Scientist: An arginine sits beside a proline at this site on our target, a rhodanese domain-containing protein from Cyanophyceae.

The target reads: MTATTSLKPSVTNISPQDFHQLSNSPLLIDVRSQFEYVRGHAKGAINLSLPRILMAQNAYLRQLIVPKWFRDLPKDKPIAVICLTAHRSPIAANSLLKMGFTQVLNVTGGMSQWWQLDYPNVTGNKSE

The starting design, a 64-residue minibinder with two helices facing the site, reads: PPIEGMTREELIRYLAAFIRQLRRELRNAEEAGEGTEEERELRLNIRIDIAIAEVLLAMFEQDQ

Co-folded model of the target and the binder:
Amino acid sequence: MTATTSLKPSVTNISPQDFHQLSNSPLLIDVRSQFEYVRGHAKGAINLSLPRILMAQNAYLRQLIVPKWFRDLPKDKPIAVICLTAHRSPIAANSLLKMGFTQVLNVTGGMSQWWQLDYPNVTGNKSE
Amino acid sequence: PPIEGMTREELIRYLAAFIRQLRRELRNAEEAGEGTEEERELRLNIRIDIAIAEVLLAMFEQDQ
């Protein structure tokens, strides 16, 4: 009677409020299109669209379609994903787990909730 | 199999809508003219995103 508990990484849901209050925020990845991102995004978020994340699971294309900052991320680095209404981001989060990331958060409510709470917003192709 | 979130059918519809929206935005940007190097790079990245989404859409639609 040997009981072995295997703790496998899984996606953790986090509200925008709880995420905003973290003192050491995870890297926030906005998985919407680049066009959506440029028109407004959470301050600090970097853009990598869901289709790119899905395709990045393909080893042949990874070098071409994802930037070096993503390829160089340590697998134990905490990452949070956000989209518009949290329908896309669970898929992105699962893809990150399949790539070996061990601390993946999904921001529930998405950018819709972020804006409703009047949290910091940035425009343009810059995270800050 | 998908986790909580989008079903495969919903993802297919999302990818199709993603492609349509980006093509519309790309056309609008191209009608405004060439622009800066940064604007050209943005348009190129949008084209790449469309192409990736088209491949994914074709892959998901081939499933039985």
């Amino acid at each position: 009677m040997t009981a072995t508990t295997s703790l496998k990484p899984s996606v953790t849901n986090i509200s925008p409020q709880d995420f905003h209050q973290l003192s050491n925020s995870p890297l926030l990845i906005d998985v919407r299109s680049q066009f959506e991102y440029v028109r407004g995004h959470a301050k600090g978020a970097i853009n990598l669209s869901l289709p790119r994340i899905l395709m990045a699971q393909n080893a042949y294309l990874r070098q071409l379609i994802v930037p070096k900052w993503f390829r160089d991320l340590p697998k134990d680095k905490p990452i949070a994903v956000i989209c518009l209404t949290a329908h896309r981001s669970p898929i992105a989060a699962n893809s990150l787990l399949k790539m070996g990331f061990t601390q993946v958060l999904n921001v529930t409510g998405g950018m819709s909730q972020w804006w409703q709470l009047d949290y910091p917003n940035v425009t343009g192709n810059k995270s800050e | 199999p998908p986790i909580e979130g989008m079903t495969r059918e919903e993802l297919i519809r999302y990818l199709a809508a993603f492609i349509r929206q980006l093509r519309r935005e790309l056309r609008n940007a191209e009608e405004a003219g060439e622009g800066t190097e940064e604007e050209r790079e943005l348009r190129l990245n949008i084209r790449i995103d469309i192409a990736i989404a088209e491949v994914l859409l074709a892959m998901f639609e081939q499933d039985q």

Colleague: The structures, and every verdict on whether an edit to the binder strengthens, weakens or maintains binding, are computed rather than measured.

Scientist: What comes of glutamate in place of Ala53, with leucine in place of Val55?

Colleague: Binder Ala53 has no steady partner, while Val55 rests on target Met55. The mutant ranks far lower than the start. No reliable pose emerges, so the contacts cannot say which edit is responsible.

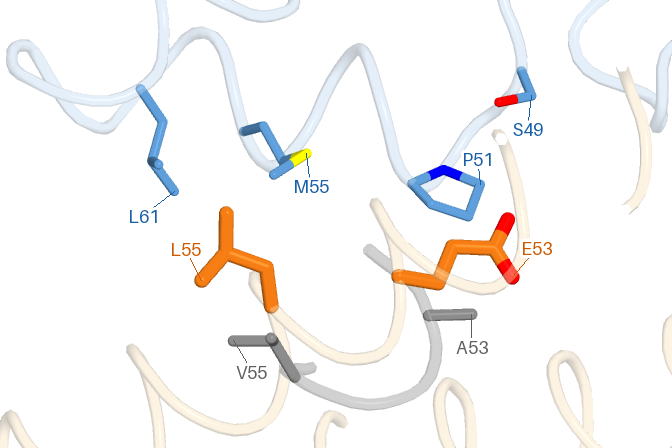
Glutamate in place of Ala53 and leucine in place of Val55, with old side chains gray, new ones orange, and target residues, including Pro51 and Met55, blue. These views use one predicted model apiece and draw its polar contacts as dashes; the description keeps to bonds found in a majority of the models.

Scientist: And valine in place of Ile48, with alanine in place of Leu56?

Colleague: Ile48 grazes target Arg52, and Leu56 covers target Pro51, Leu54 and Met55. The pair is computed to be unfavorable. Valine still grazes Arg52, but alanine reaches only Met55, and binder Asn45 loses a backbone hydrogen bond to Arg52. Uncovering that hydrophobic patch probably contributes.

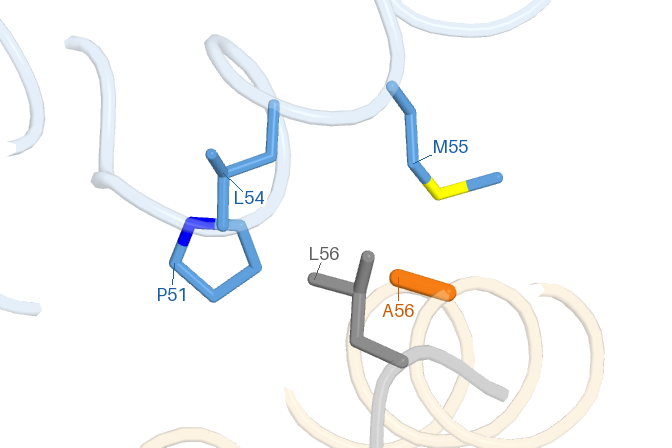
Alanine in place of Leu56, beside target Pro51, Leu54 and Met55.

Scientist: What about tryptophan in place of Tyr14, plus isoleucine in place of Ala53?

Colleague: Tyr14 lies against target Arg88 and hydrogen-bonds to it; Ala53 has no lasting contact. This ranks lower. Tryptophan meets target His87 and Ile91 instead, isoleucine meets target Pro51, and the binder shifts, perhaps to accommodate the bulk of either.

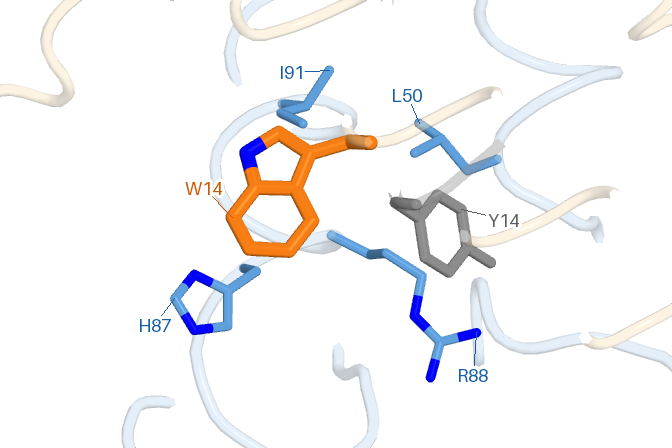
Tryptophan in place of Tyr14, near target His87, Arg88 and Ile91.

Scientist: Phenylalanine in place of Asn45, and leucine in place of Ile52?

Colleague: Asn45 has that backbone bond to target Arg52, and binder Ile52 nestles among target Pro51, Arg52, Met55 and Ile65. The result is computed to be strongly unfavorable, with no dependable pose to explain why.

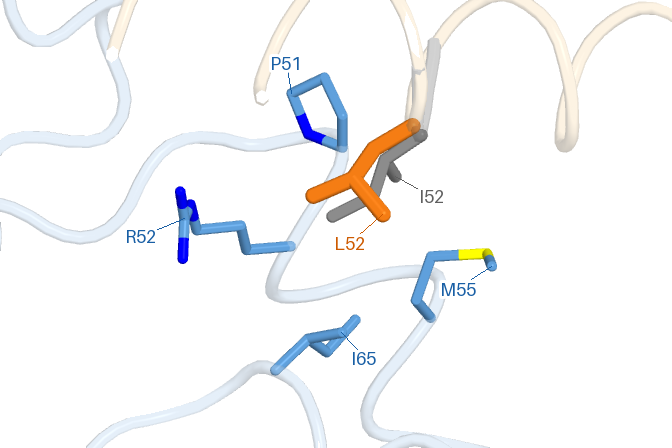
Leucine in place of Ile52, with target Pro51, Arg52, Met55 and Ile65.

Scientist: How about glutamine in place of Pro1, with lysine in place of Leu57?

Colleague: Neither original residue steadily touches the target. The mutant ranks higher and becomes the running best. The new residues make no steady contact either, so any effect is presumably indirect. Elsewhere, binder Tyr14 gains target Leu50 but loses its hydrogen bond to Arg88, binder Leu42 reaches target Val38, and binder Asn45 hydrogen-bonds to target Gln34.

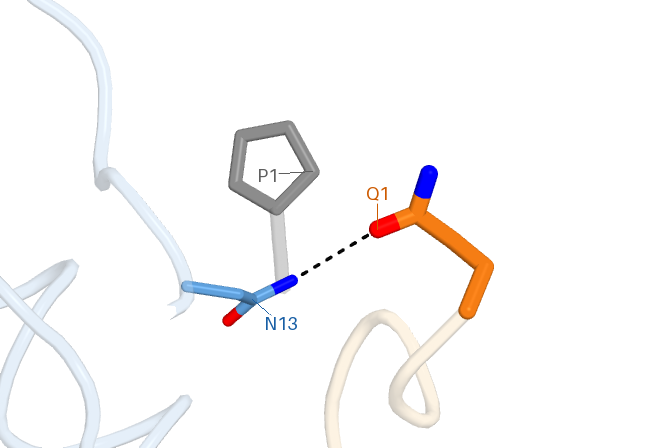
Glutamine in place of Pro1, shown with target Asn13.

Scientist: On that design, what does phenylalanine in place of Leu15 do?

Colleague: Leu15 leans on target Pro51. The edit is computed to be unfavorable. The ring settles on target Leu54 instead, and binder Leu42 leaves target Val38. The new contact apparently does not repay those losses.

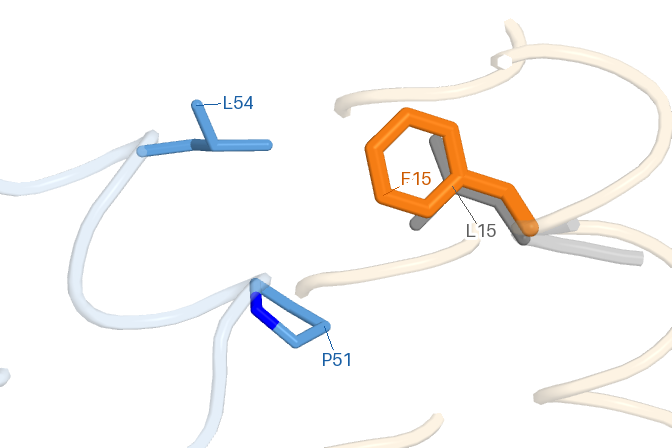
Phenylalanine in place of Leu15, near target Pro51 and Leu54.

Scientist: Tryptophan in place of Glu25, together with tyrosine in place of Asp49?

Colleague: Glu25 lies on target Phe35 and forms a salt bridge with target Arg39; Asp49 forms another with target Arg52. This ranks far below the running best. There is no trustworthy pose, though exchanging two charge pairs for bulky rings is a plausible cause.

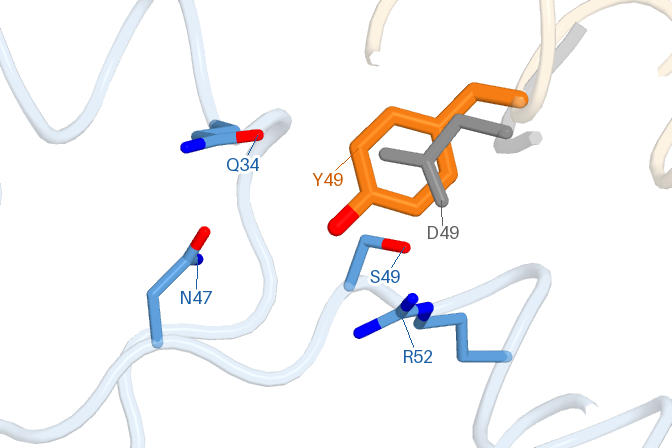
Tyrosine in place of Asp49, with target Gln34, Ser49 and Arg52.

Scientist: And aspartate in place of Ile3, with leucine in place of Glu25?

Colleague: Ile3, in a loop, only brushes target Pro90, while Glu25 engages target Phe35 and Arg39. The mutant ranks far lower. Aspartate finds no steady partner, and leucine keeps Phe35 but cannot form the salt bridge. The lost carboxylate may matter, although the two edits are not separated.

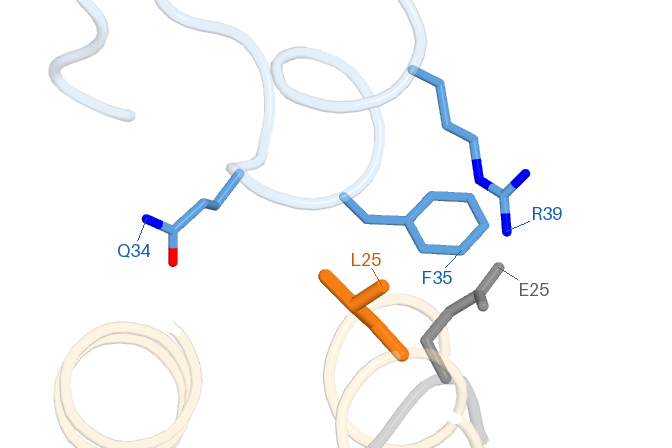
Leucine in place of Glu25, near target Gln34, Phe35 and Arg39.

Scientist: What happens with leucine in place of Ile52 by itself?

Colleague: The isoleucine contacts target Pro51, Arg52, Met55 and Ile65. Replacing it is computed to be unfavorable. Leucine keeps only Arg52 and Ile65, though binder Leu11 gains target Ile91. Leucine and isoleucine are the same size, so where the side chain branches probably decides the fit.

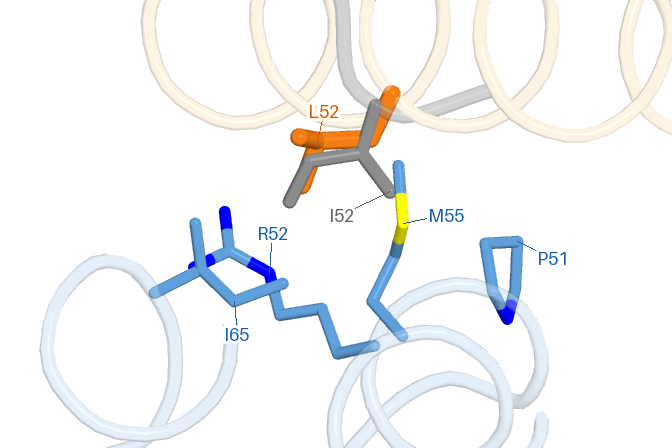
Leucine in place of Ile52, among target Pro51, Arg52, Met55 and Ile65.

Scientist: Methionine in place of Phe18?

Colleague: Phe18, on the first helix, sits against target Ser33 and Pro51. This mutant ranks higher and is carried forward. Methionine contacts target Leu50 and Pro51. Binder Tyr14 gains target Ile91, and binder Gln21 and Glu25 hydrogen-bond to target Glu36 and Ser33 respectively, although the contacts with target Arg39 and Val38 go. A flexible side chain may let the helix seat better than a rigid ring does.

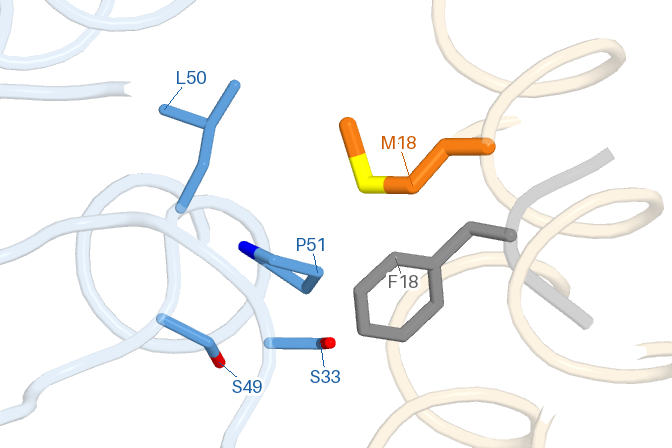
Methionine in place of Phe18, beside target Ser33, Leu50 and Pro51.

Scientist: What of threonine in place of Asn28, and glutamate in place of Asp49?

Colleague: Asn28 touches target Phe35, while Asp49 hydrogen-bonds to target Ser49 and pairs with target Arg52. Together the edits rank lower. Both replacements keep those interactions, so the contacts leave the drop unexplained.

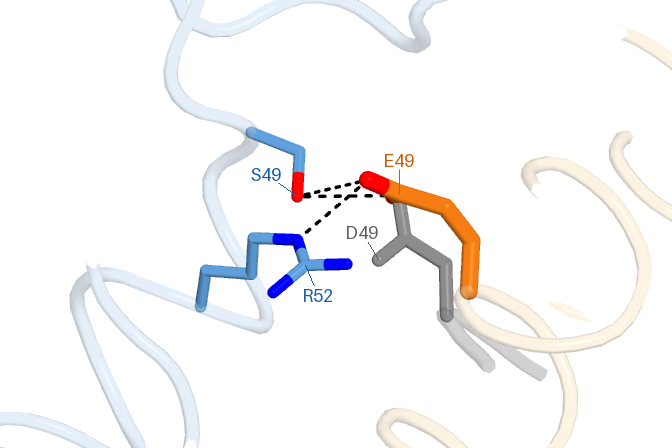
Glutamate in place of Asp49, with target Ser49 and Arg52.

Scientist: And phenylalanine in place of Leu15, now that the binder carries Met18?

Colleague: Here Leu15 merely skims target Leu54. The mutant ranks about level, so leucine stays. The ring presses on Leu54, while binder Gln21 loses its bond to target Glu36. This time there is no contact with target Pro51 to surrender, which may explain the milder result.

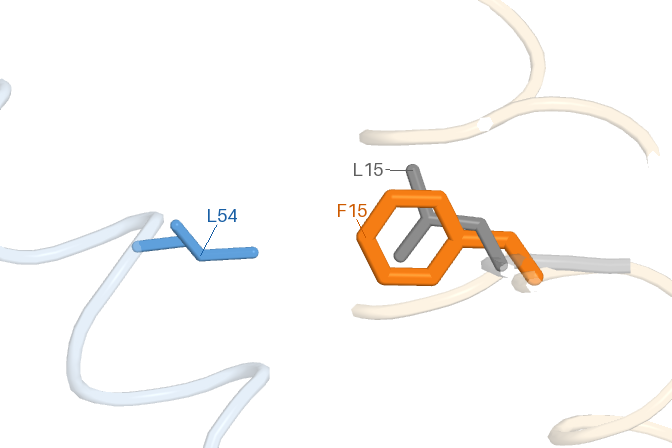
Phenylalanine in place of Leu15, beside target Leu54.

Scientist: Isoleucine in place of Leu22, combined with leucine in place of Ile52?

Colleague: Leu22 just reaches target Ser33, and Ile52 now contacts target Pro51, Met55 and Ile65. The combination is computed to be strongly unfavorable. The new isoleucine rests on Ser33, and the leucine trades Pro51 for target Arg52. Binder Glu25 swaps target Ser33 for Arg39, and binder Asn28 leaves target Phe35. Leucine again misses Pro51, which probably accounts for part of the loss.

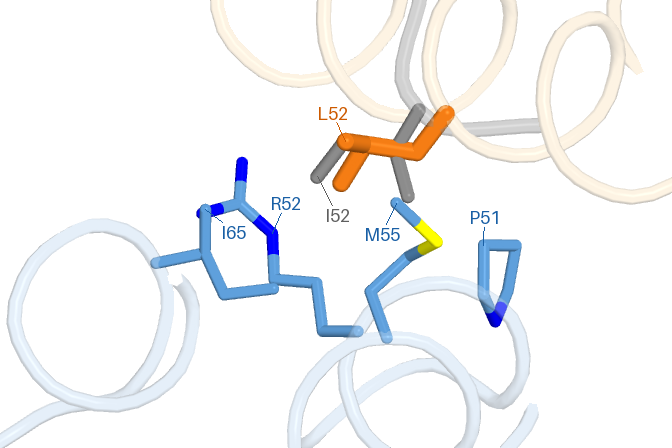
Leucine in place of Ile52, near target Pro51, Arg52, Met55 and Ile65.

Scientist: How does glycine in place of Glu25 fare?

Colleague: Glu25 hydrogen-bonds to target Ser33 and lies on Phe35, close to the like charge of target Glu36. The mutant ranks far lower. Glycine hardly reaches Phe35, the pose moves, and binder Tyr14, Met18 and Gln21 each lose a contact. Glutamate seems to anchor this helix despite the nearby charge, and glycine may also loosen the helix itself.

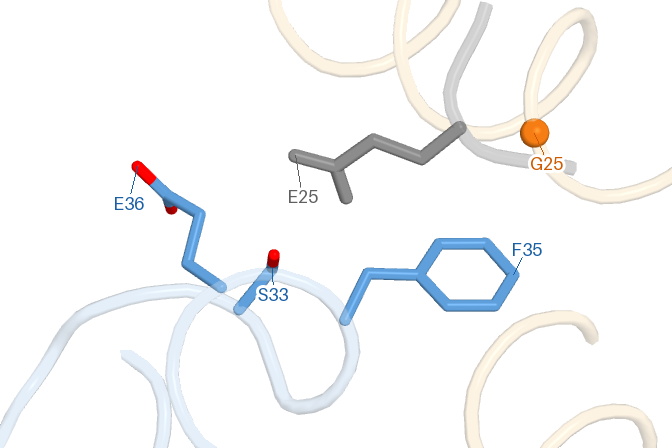
Glycine in place of Glu25, with target Ser33, Phe35 and Glu36.

Scientist: Phenylalanine in place of Tyr14, with serine in place of Glu34?

Colleague: Tyr14 now touches target His87 and Ile91; binder Glu34, in a loop, has no steady partner. The pair is computed to be favorable and joins the running best. Phenylalanine lies against target Leu50, Arg88 and Ile91, while serine makes no lasting contact. Shedding the hydroxyl may suit that largely nonpolar surface, but the loop edit could contribute too.

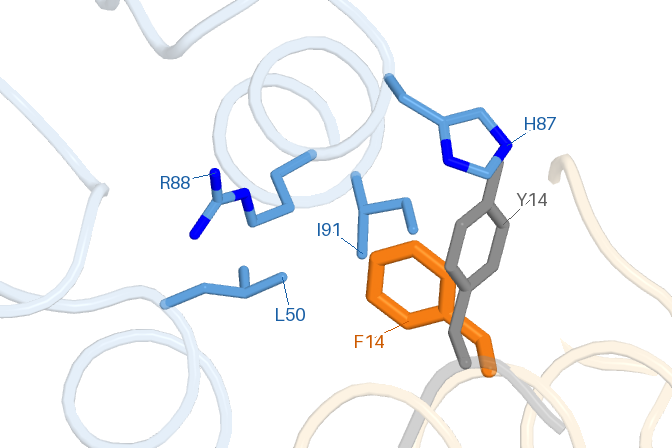
Phenylalanine in place of Tyr14, among target Leu50, His87, Arg88 and Ile91.

Scientist: And lysine in place of Asp49, with alanine in place of Val55?

Colleague: Asp49 bonds to target Ser49 and Arg52, and Val55 touches target Met55. This ranks far lower, with no credible pose. Lysine would probably repel the arginine and alanine would offer less packing, but neither effect is isolated.

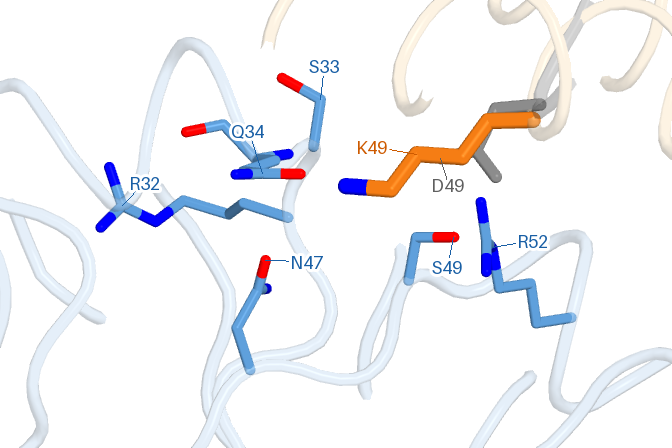
Lysine in place of Asp49, overlaid on the earlier pose near target Ser49 and Arg52.

Scientist: Which design is best overall?

Colleague: The binder carrying Gln1, Phe14, Met18, Ser34 and Lys57. It ranks far higher than the start, and its interface is confidently predicted.

Its sequence is: QPIEGMTREELIRFLAAMIRQLRRELRNAEEAGSGTEEERELRLNIRIDIAIAEVLKAMFEQDQ

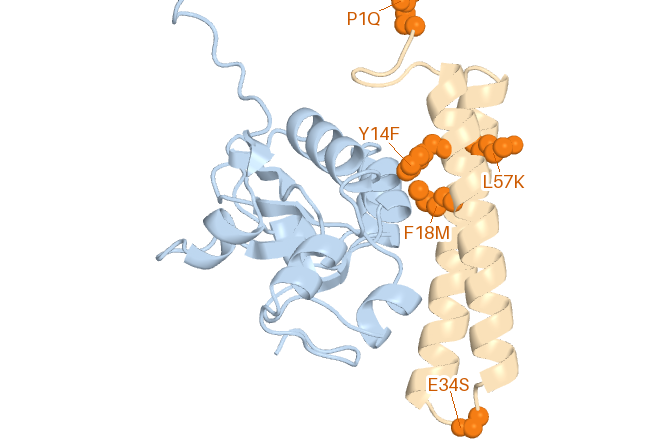
The whole final complex, with the target pale blue, the binder pale orange, and side chains that differ from the start as orange spheres.

Scientist: So what does this target want from a binder?

Colleague: On the binder's first helix, the predictions favor phenylalanine at 14 against target Leu50, Arg88 and Ile91, flexible methionine at 18 over target Leu50 and Pro51, and glutamate at 25 beside target Ser33 and Phe35. On the second, they favor aspartate at 49 facing target Ser49 and Arg52, with binder Ile52, Val55 and Leu56 covering the hydrophobic patch around target Pro51 and Met55.

They disfavor glycine at binder position 25 and leucine at 52, and show no gain from phenylalanine at 15. More tentatively, because those edits come in pairs, they argue against replacing binder Asp49, enlarging Ala53 or trimming Leu56.